User: The target is a phosphoribosyltransferase domain-containing protein from Bacteria, possibly one domain of a longer chain. The binder is a 73-residue minibinder.
Target sequence: MKYYSYDSFKTDTNRLLLEIKEFEPEALVGIARGGLTLSHAVVEGLNVRNIQTLSTQLYDKTQKREALCIKGFCEFENIQRVLVIDDIADSGDTLKAIIKMLRTKHPKVEFKTATLFYKKTSVYKPDFWINEADDWIDFFWERDFKSN
Starting binder, the first reference: NQEEREEEIEPLRFMINVLERRQADVQMMIDEFFEENPDAGDDDEEELDFLYYLGDEVQDQLEELRARLAAAQ

Backbone model:
Amino acid sequence: MKYYSYDSFKTDTNRLLLEIKEFEPEALVGIARGGLTLSHAVVEGLNVRNIQTLSTQLYDKTQKREALCIKGFCEFENIQRVLVIDDIADSGDTLKAIIKMLRTKHPKVEFKTATLFYKKTSVYKPDFWINEADDWIDFFWERDFKSN
Amino acid sequence: NQEEREEEIEPLRFMINVLERRQADVQMMIDEFFEENPDAGDDDEEELDFLYYLGDEVQDQLEELRARLAAAQ
């Protein structure tokens, strides 16, 4: 397990912003919960006002394996470029499903994806990423603020 | 020392801002749900129950972080 500190996050986010700026996104979609921290920082770094959130429900009480529910409303009127943001592309299933849904509903919009971490085993490769993940990542926003 | 205290405070403030945006987003999702389903009752809607759960979770996290921020200042 590898701790991912706030200081590392600041450094990596600044590097990621340099890569994203050539795409010039007009709106952001943060994938809750893990992607919200990064998407907030990207909003501030790019000064993009249009940020939207999608939530996924991966496990319910029945533990359905293929039941990925995507919750939230995305509107892209007069928007051509959208950046979808998550913390890590681990299996890649979440990003793959979200991108497929967004492209189907908004066929004239160009979507790209950004993460902090990427596993080579992921079924979906983000367009922008900073670190290759080789183990469990213990993000500061999950570890440092728990009520224990 | 003062620099060590600021190093504790900065991530707290950052994460509070993240969660405040999240709280506003969840409230907007609830509002949009009722605009699209004006006859919806609380008892019948799995999506609405999930949105309320998300809102409660964010509020609990905000209360914890705000308390830590106050204690660190």
């Amino acid at each position: 397990m590898k701790y991912y500190s706030y200081d590392s996050f600041k450094t990596d986010t600044n590097r990621l912003l340099l890569e994203i700026k050539e795409f010039e996104p007009e709106a952001l979609v943060g994938i809750a919960r893990g992607g919200l921290t990064l998407s907030h920082a990207v909003v501030e770094g790019l000064n993009v006002r249009n940020i939207q959130t999608l939530s996924t429900q991966l496990y319910d009480k029945t533990q359905k394996r293929e039941a990925l529910c995507i919750k939230g409303f995305c509107e892209f009127e007069n928007i051509q470029r959208v950046l979808v943001i998550d913390d890590i592309a681990d299996s890649g299933d979440t990003l793959k499903a979200i991108i497929k849904m967004l492209r189907t509903k908004h066929p004239k919009v160009e979507f790209k994806t950004a993460t902090l971490f990427y596993k080579k085993t992921s079924v979906y490769k983000p367009d922008f990423w900073i670190n290759e993940a080789d183990d469990w990542i213990d993000f500061f926003w999950e570890r440092d603020f728990k009520s224990n | 020392n003062q620099e060590e205290r600021e190093e504790e405070i900065e991530p707290l403030r950052f994460m509070i801002n993240v969660l405040e945006r999240r709280q506003a987003d969840v409230q907007m999702m609830i509002d949009e749900f009722f605009e699209e389903n004006p006859d919806a009752g609380d008892d019948d809607e799995e999506e609405l129950d999930f949105l309320y759960y998300l809102g409660d979770e964010v509020q609990d996290q905000l209360e914890e972080l705000r308390a830590r921020l106050a204690a660190a200042q």
What does the site look like, and how does the binder sit on it?

Reply: The site is largely greasy and aromatic, with charge around it. Target residues Y6, F9, L36, T37, H40, F140, W141 and F145 lie on helices, beside strand residues I51, T53 and Q57. K10, R33 and E44 supply charge. Binder helix 1 does most of the work: F14, M15 and V18 fill the greasy part, E10 pairs with target K10, R21 with E44, and D25 hydrogen-bonds to T53. On helix 2, E57 pairs with R33, while L65 and R68 reach F145. Structures and outcomes alike are computed here; no affinity has been measured.

User: How would binding shift if the binder took on M15K, N17T, R22G and R68I?

Reply: It would probably weaken, and by a lot, so the reference stays. M15 sits on helix 1 against target F140, W141 and F145, R22 covers L36, and R68 on helix 2 hydrogen-bonds to the backbone of D144 and K146. The mutant has no reliable modelled placement. A likely factor is M15K, which puts a charge among aromatics, but the four mutations are not separated.

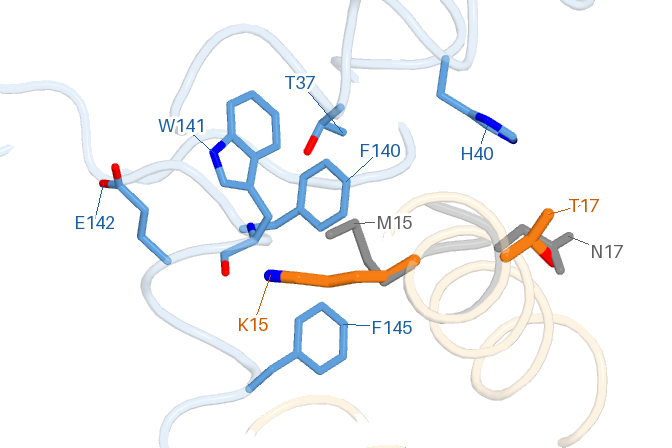
M15K and N17T laid onto the earlier design's pose, near target T37, H40, F140, W141, E142 and F145; the old side chain is gray, the new one orange and the target blue. Here and below, any dashes link polar atoms that lie close in one sampled model; the text counts only contacts that most of the models share.

User: What would you expect of E32Q, tested against the target?

Reply: Expect roughly unchanged binding, so the reference stays. E32, late in helix 1, has no steady contact with the target. Q32 rests against target F73, and binder E46 now leans on K61. These extra contacts seem to add little to the prediction.

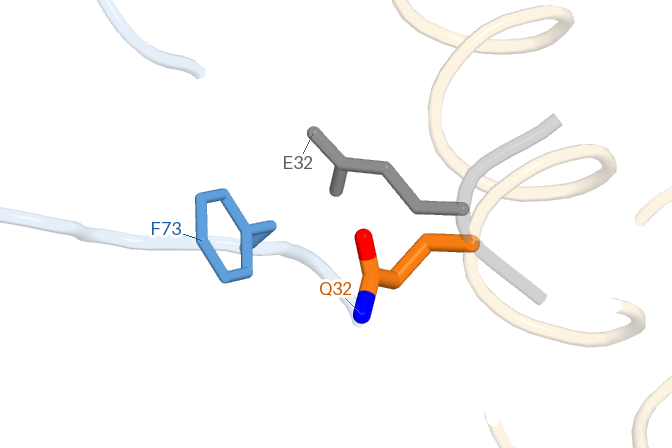
E32Q beside target F73.

User: Does the L19F, R21F, Q61D and E64V mutant hold on to the target more tightly?

Reply: Seemingly yes, by prediction, and it becomes the reference. On helix 1, R21 gives up its hydrogen bond to H40 and its salt bridge with E44; F21 lies against I51 and T53 instead. F19 only grazes R33. On helix 2, D61 forms a salt bridge with R33, while V64 stays at the edge of F145, as E64 did. Opposite charges at D61 and R33 plausibly help, though the mutations come as a set.

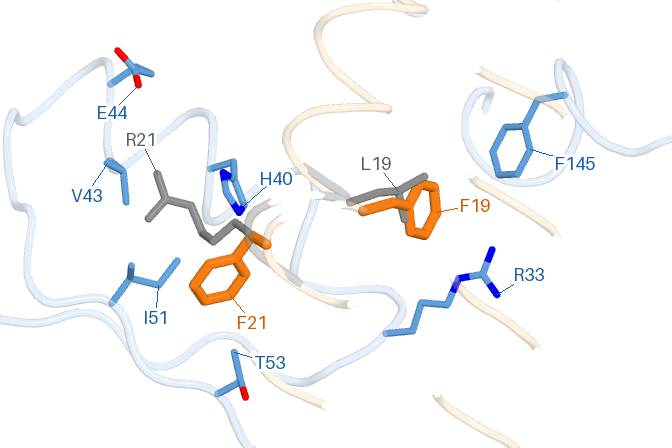
R21F and L19F near target R33, H40, V43, E44, I51, T53 and F145.

User: Is the mutant with P11I, F19R, E36H and L65A expected to keep, gain or lose binding?

Reply: It is likely to lose binding, so the reference stays. I11, near the start of helix 1, touches target Y6 and adds F140. H36 makes no steady contact, as E36 did not, and A65 on helix 2 still meets F145. R19 reaches F145 but comes close to R33. That pairing of like charges may hurt, though no single mutation can be blamed.

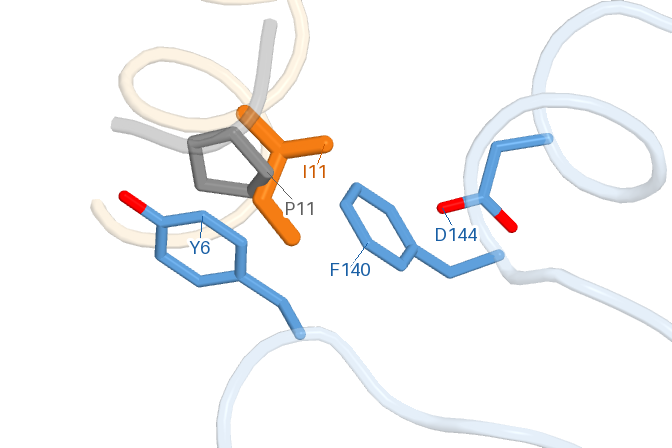
P11I near target Y6, F140 and D144.

User: How would binding shift with F14A alone?

Reply: It would probably weaken severely, and the reference stays. F14 is central to helix 1, touching target Y6, F9, T37, H40 and A41. With A14 the model finds no dependable pose. The likely reason is size: alanine is too small to replace phenylalanine's broad nonpolar contact.

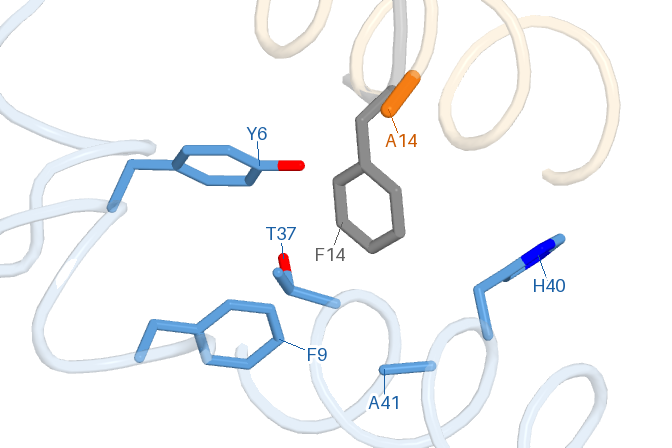
F14A laid onto the earlier design's pose, near target Y6, F9, T37, H40 and A41.

User: What would you expect of N17Y?

Reply: Expect stronger binding, probably; this mutant becomes the reference. Yet N17, on helix 1, only skims H40, and Y17 has no steady target contact at all. F21 and D25 even lose their packing against T53. The contacts do not explain the gain.

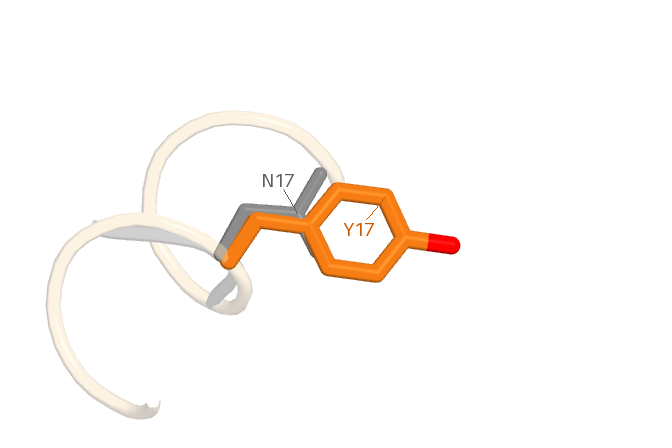
N17Y, with no target residue close enough to be drawn.

User: Does the D25Q mutant hold on more tightly?

Reply: Seemingly not; its predicted grip loosens, and the reference stays. Q25, on helix 1, keeps the hydrogen bond to target T53 and also rests against it. Elsewhere L12 gains F145, but F19 loses both R33 and F145. Those losses may outweigh what Q25 keeps.

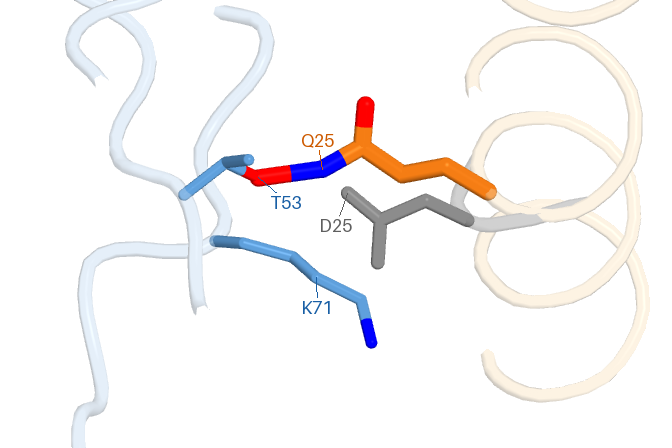
D25Q near target T53 and K71.

User: Would V18A, F19R, R22E and E46D together keep, gain or lose binding?

Reply: They are likely to lose it, by a wide margin, so the reference stays. On helix 1, V18 covers target L36, T37 and H40, F19 touches R33 and F145, and R22 meets L36 and hydrogen-bonds to S55. E46, on helix 2, lies at the fringe of Y59 and K61. The mutant has no trustworthy modelled pose. Lost nonpolar surface at 18 and 19 may contribute, but the set hides each share.

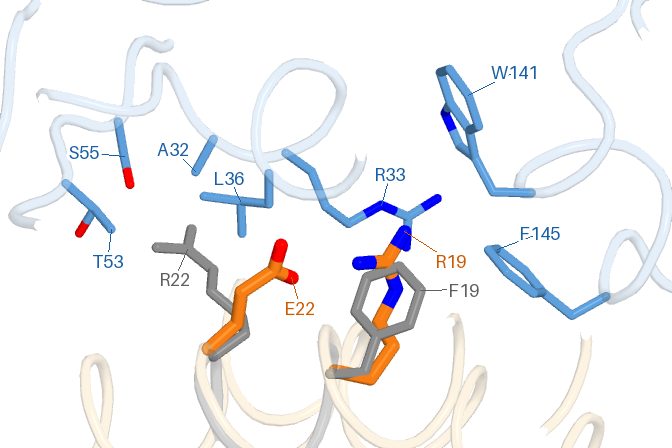
R22E and F19R laid onto the earlier design's pose, near target A32, R33, L36, T53, S55, W141 and F145.

User: How would binding shift with E57Q?

Reply: It would likely weaken, and the reference stays. E57, on helix 2, holds target R33 through a salt bridge. Q57 is neutral and only brushes R33, so the lost charge pairing is the probable reason. F19 also leaves R33, F50 leaves K71 and V64 leaves F145.

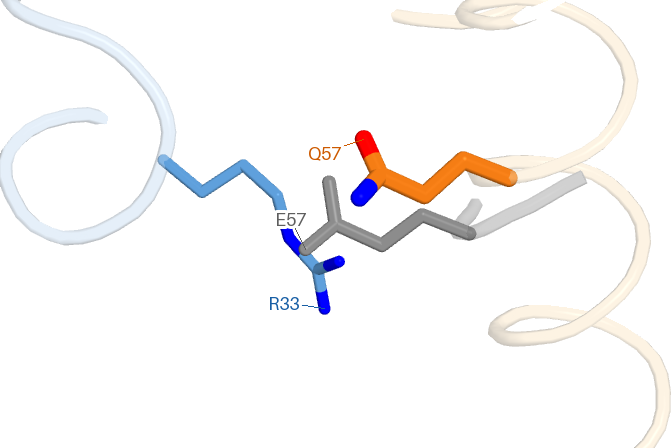
E57Q beside target R33.

User: What would you expect of R22E, E47Q, V64T and R68Q?

Reply: Expect weaker binding, likely, with the reference unchanged. E22 gains a salt bridge with target R33 and still covers L36, but gives up R22's hydrogen bond to S55. On helix 2, Q47 stays at the margin of K71, T64 has less contact with F145 than V64, and Q68 swaps a hydrogen bond to D144's backbone for contact with F145. F19 loses both R33 and F145. More polar side chains near F145 may cost something, but the mutations are not isolated.

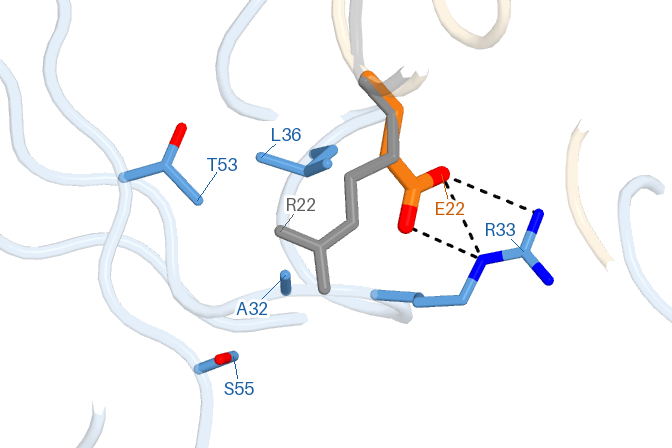
R22E near target A32, R33, L36, T53 and S55.

User: Does the P11H, R22N, E47D and V64A mutant hold on more tightly?

Reply: Seemingly not; its predicted grip loosens drastically, and the reference stays. P11 touches target Y6 and F140, R22 meets L36 and S55, E47 skirts K71 and V64 lies on F145. None of the replacements has a dependable modelled contact. V64A trims nonpolar bulk, which may matter, but four changes at once leave the cause open.

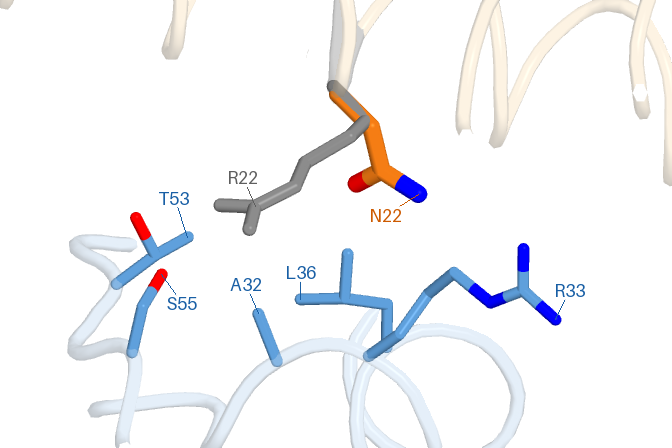
R22N laid onto the earlier design's pose, near target A32, R33, L36, T53 and S55.

User: Is E36H on its own expected to keep, gain or lose binding?

Reply: It is likely to keep it, about as before, so the reference stays. Position 36, at the far end of helix 1, has no steady target contact with either side chain, which fits a neutral result. F19 does lose its contact with F145.

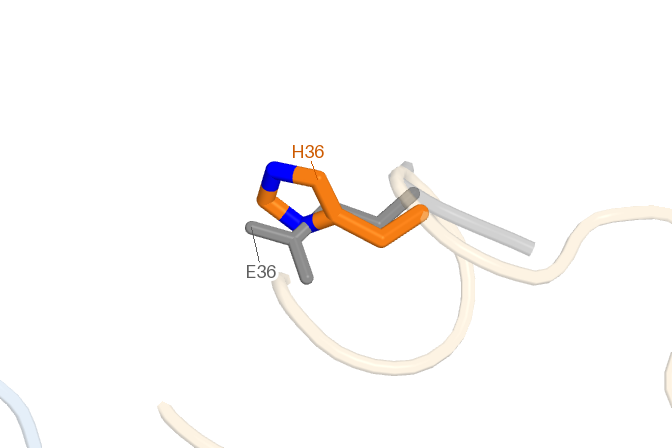
E36H, with no target residue close enough to be drawn.

User: How would binding shift with E32Q, E36H, L54M and R68K together?

Reply: It would probably strengthen, and this mutant becomes the reference. Q32 and H36 make no steady contact, and M54 on helix 2 only grazes target S55, like L54. K68 trades R68's hydrogen bond to the backbone of D144 for contact with F145. Elsewhere, E47 gains a salt bridge with K71 and L12 gains F145, while F19 loses F145. The new charge pair may help, but credit belongs to the set.

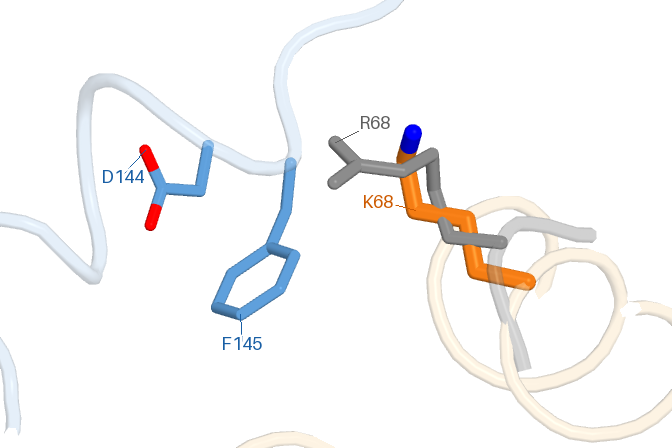
R68K near target D144 and F145.

User: What would you expect of R22E, M28R, L51F and L65A?

Reply: Expect stronger binding, probably; the mutant becomes the reference. E22 again trades R22's hydrogen bond to S55 for a salt bridge with target R33, keeping L36. R28, further along helix 1, hydrogen-bonds to T53. On helix 2, F51 now lies against K71, and A65 still meets F145. Opposite charges at E22 and R33 suit each other, but the same pair appears in the weaker R22E, E47Q, V64T and R68Q mutant, so it is not sufficient alone.

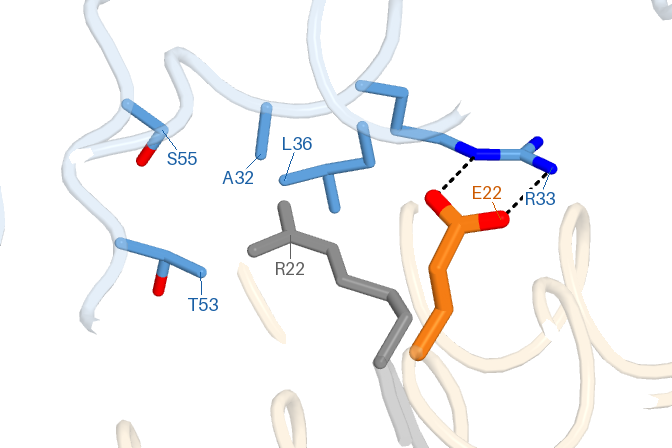
R22E near target A32, R33, L36, T53 and S55.

User: Does D25Q hold on more tightly in this new reference?

Reply: Seemingly yes, by prediction, and it becomes the reference. Q25 keeps D25's hydrogen bond and packing at target T53. F14 gains F140 and F21 gains L36 and S39, while F14 loses A41, M15 loses T37 and Y17 loses H40. The same mutation was predicted to weaken an earlier reference, so its effect depends on its surroundings; the contacts do not settle why.

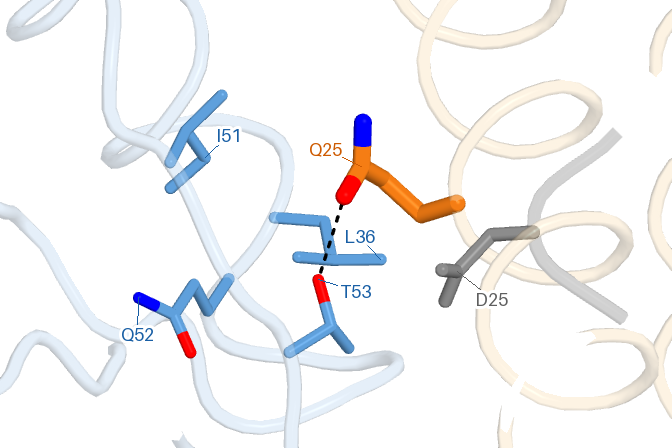
D25Q near target L36, I51, Q52 and T53.

User: Is P11I alone expected to keep, gain or lose binding?

Reply: It is likely to keep it, at about the same level, so the reference stays. I11 still touches target Y6 and adds F140, but binder E7 now sits close to target D7. That like-charge approach may offset the extra nonpolar contact.

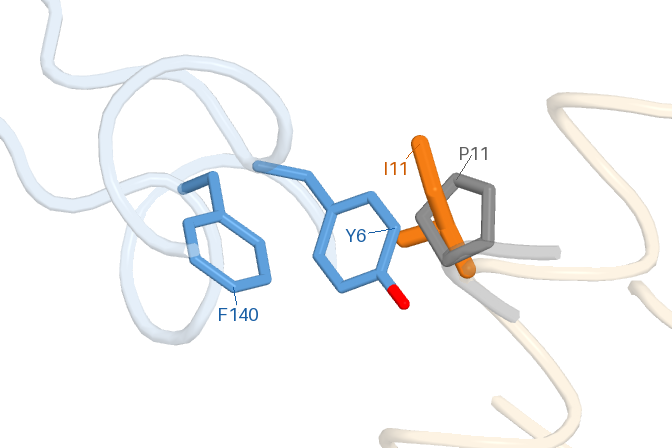
P11I near target Y6 and F140.

User: Which design ends up best?

Reply: The D25Q mutant of the last reference, predicted to bind far better than the starting design, with a confident modelled interface.
Final binder: NQEEREEEIEPLRFMIYVFEFEQAQVQRMIDQFFEHNPDAGDDDEEELDFFYYMGDEVQDDLEVARAKLAAAQ

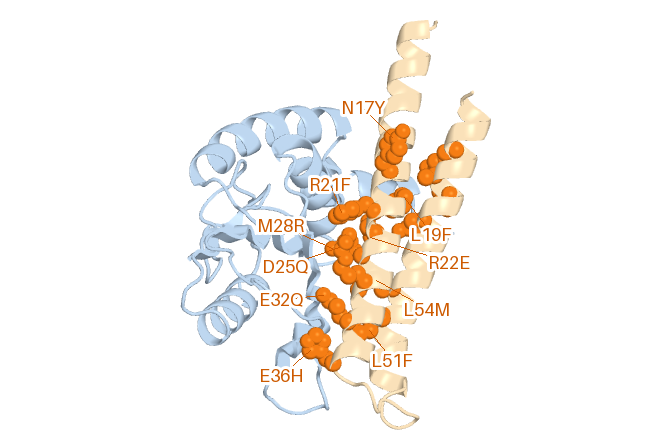
The whole final complex, target pale blue and binder pale orange, with side chains that differ from the start as orange spheres.

User: So what does this target want from a binder?

Reply: The predictions favor a greasy helix 1 face. F14 is the clearest anchor: it needs a large aromatic, and alanine there is severely damaging. M15 and V18 cover neighboring nonpolar surface, and the sets that put lysine at 15 or alanine at 18 fare very badly, though neither change is isolated. F21 suits the surface around L36 and I51, again judged only within a set.

Target R33 favors acidic partners. E57Q weakens predicted binding on its own, and in the final model E22 and D61 both pair with R33. Arginine at 19, near R33, appears only in losing sets. E47 offers a matching charge to K71.

At T53, a side chain that can hydrogen-bond works, but whether D25 or Q25 is better depends on the rest of the binder. Near F145, V64 looks preferable to threonine or alanine, and K68 to glutamine or isoleucine, all from grouped changes. Positions 11, 32 and 36 tolerate P11I, E32Q and E36H singly, so they are poor places to seek large gains. Y17 helps without a visible reason, a reminder that contacts alone do not explain every prediction.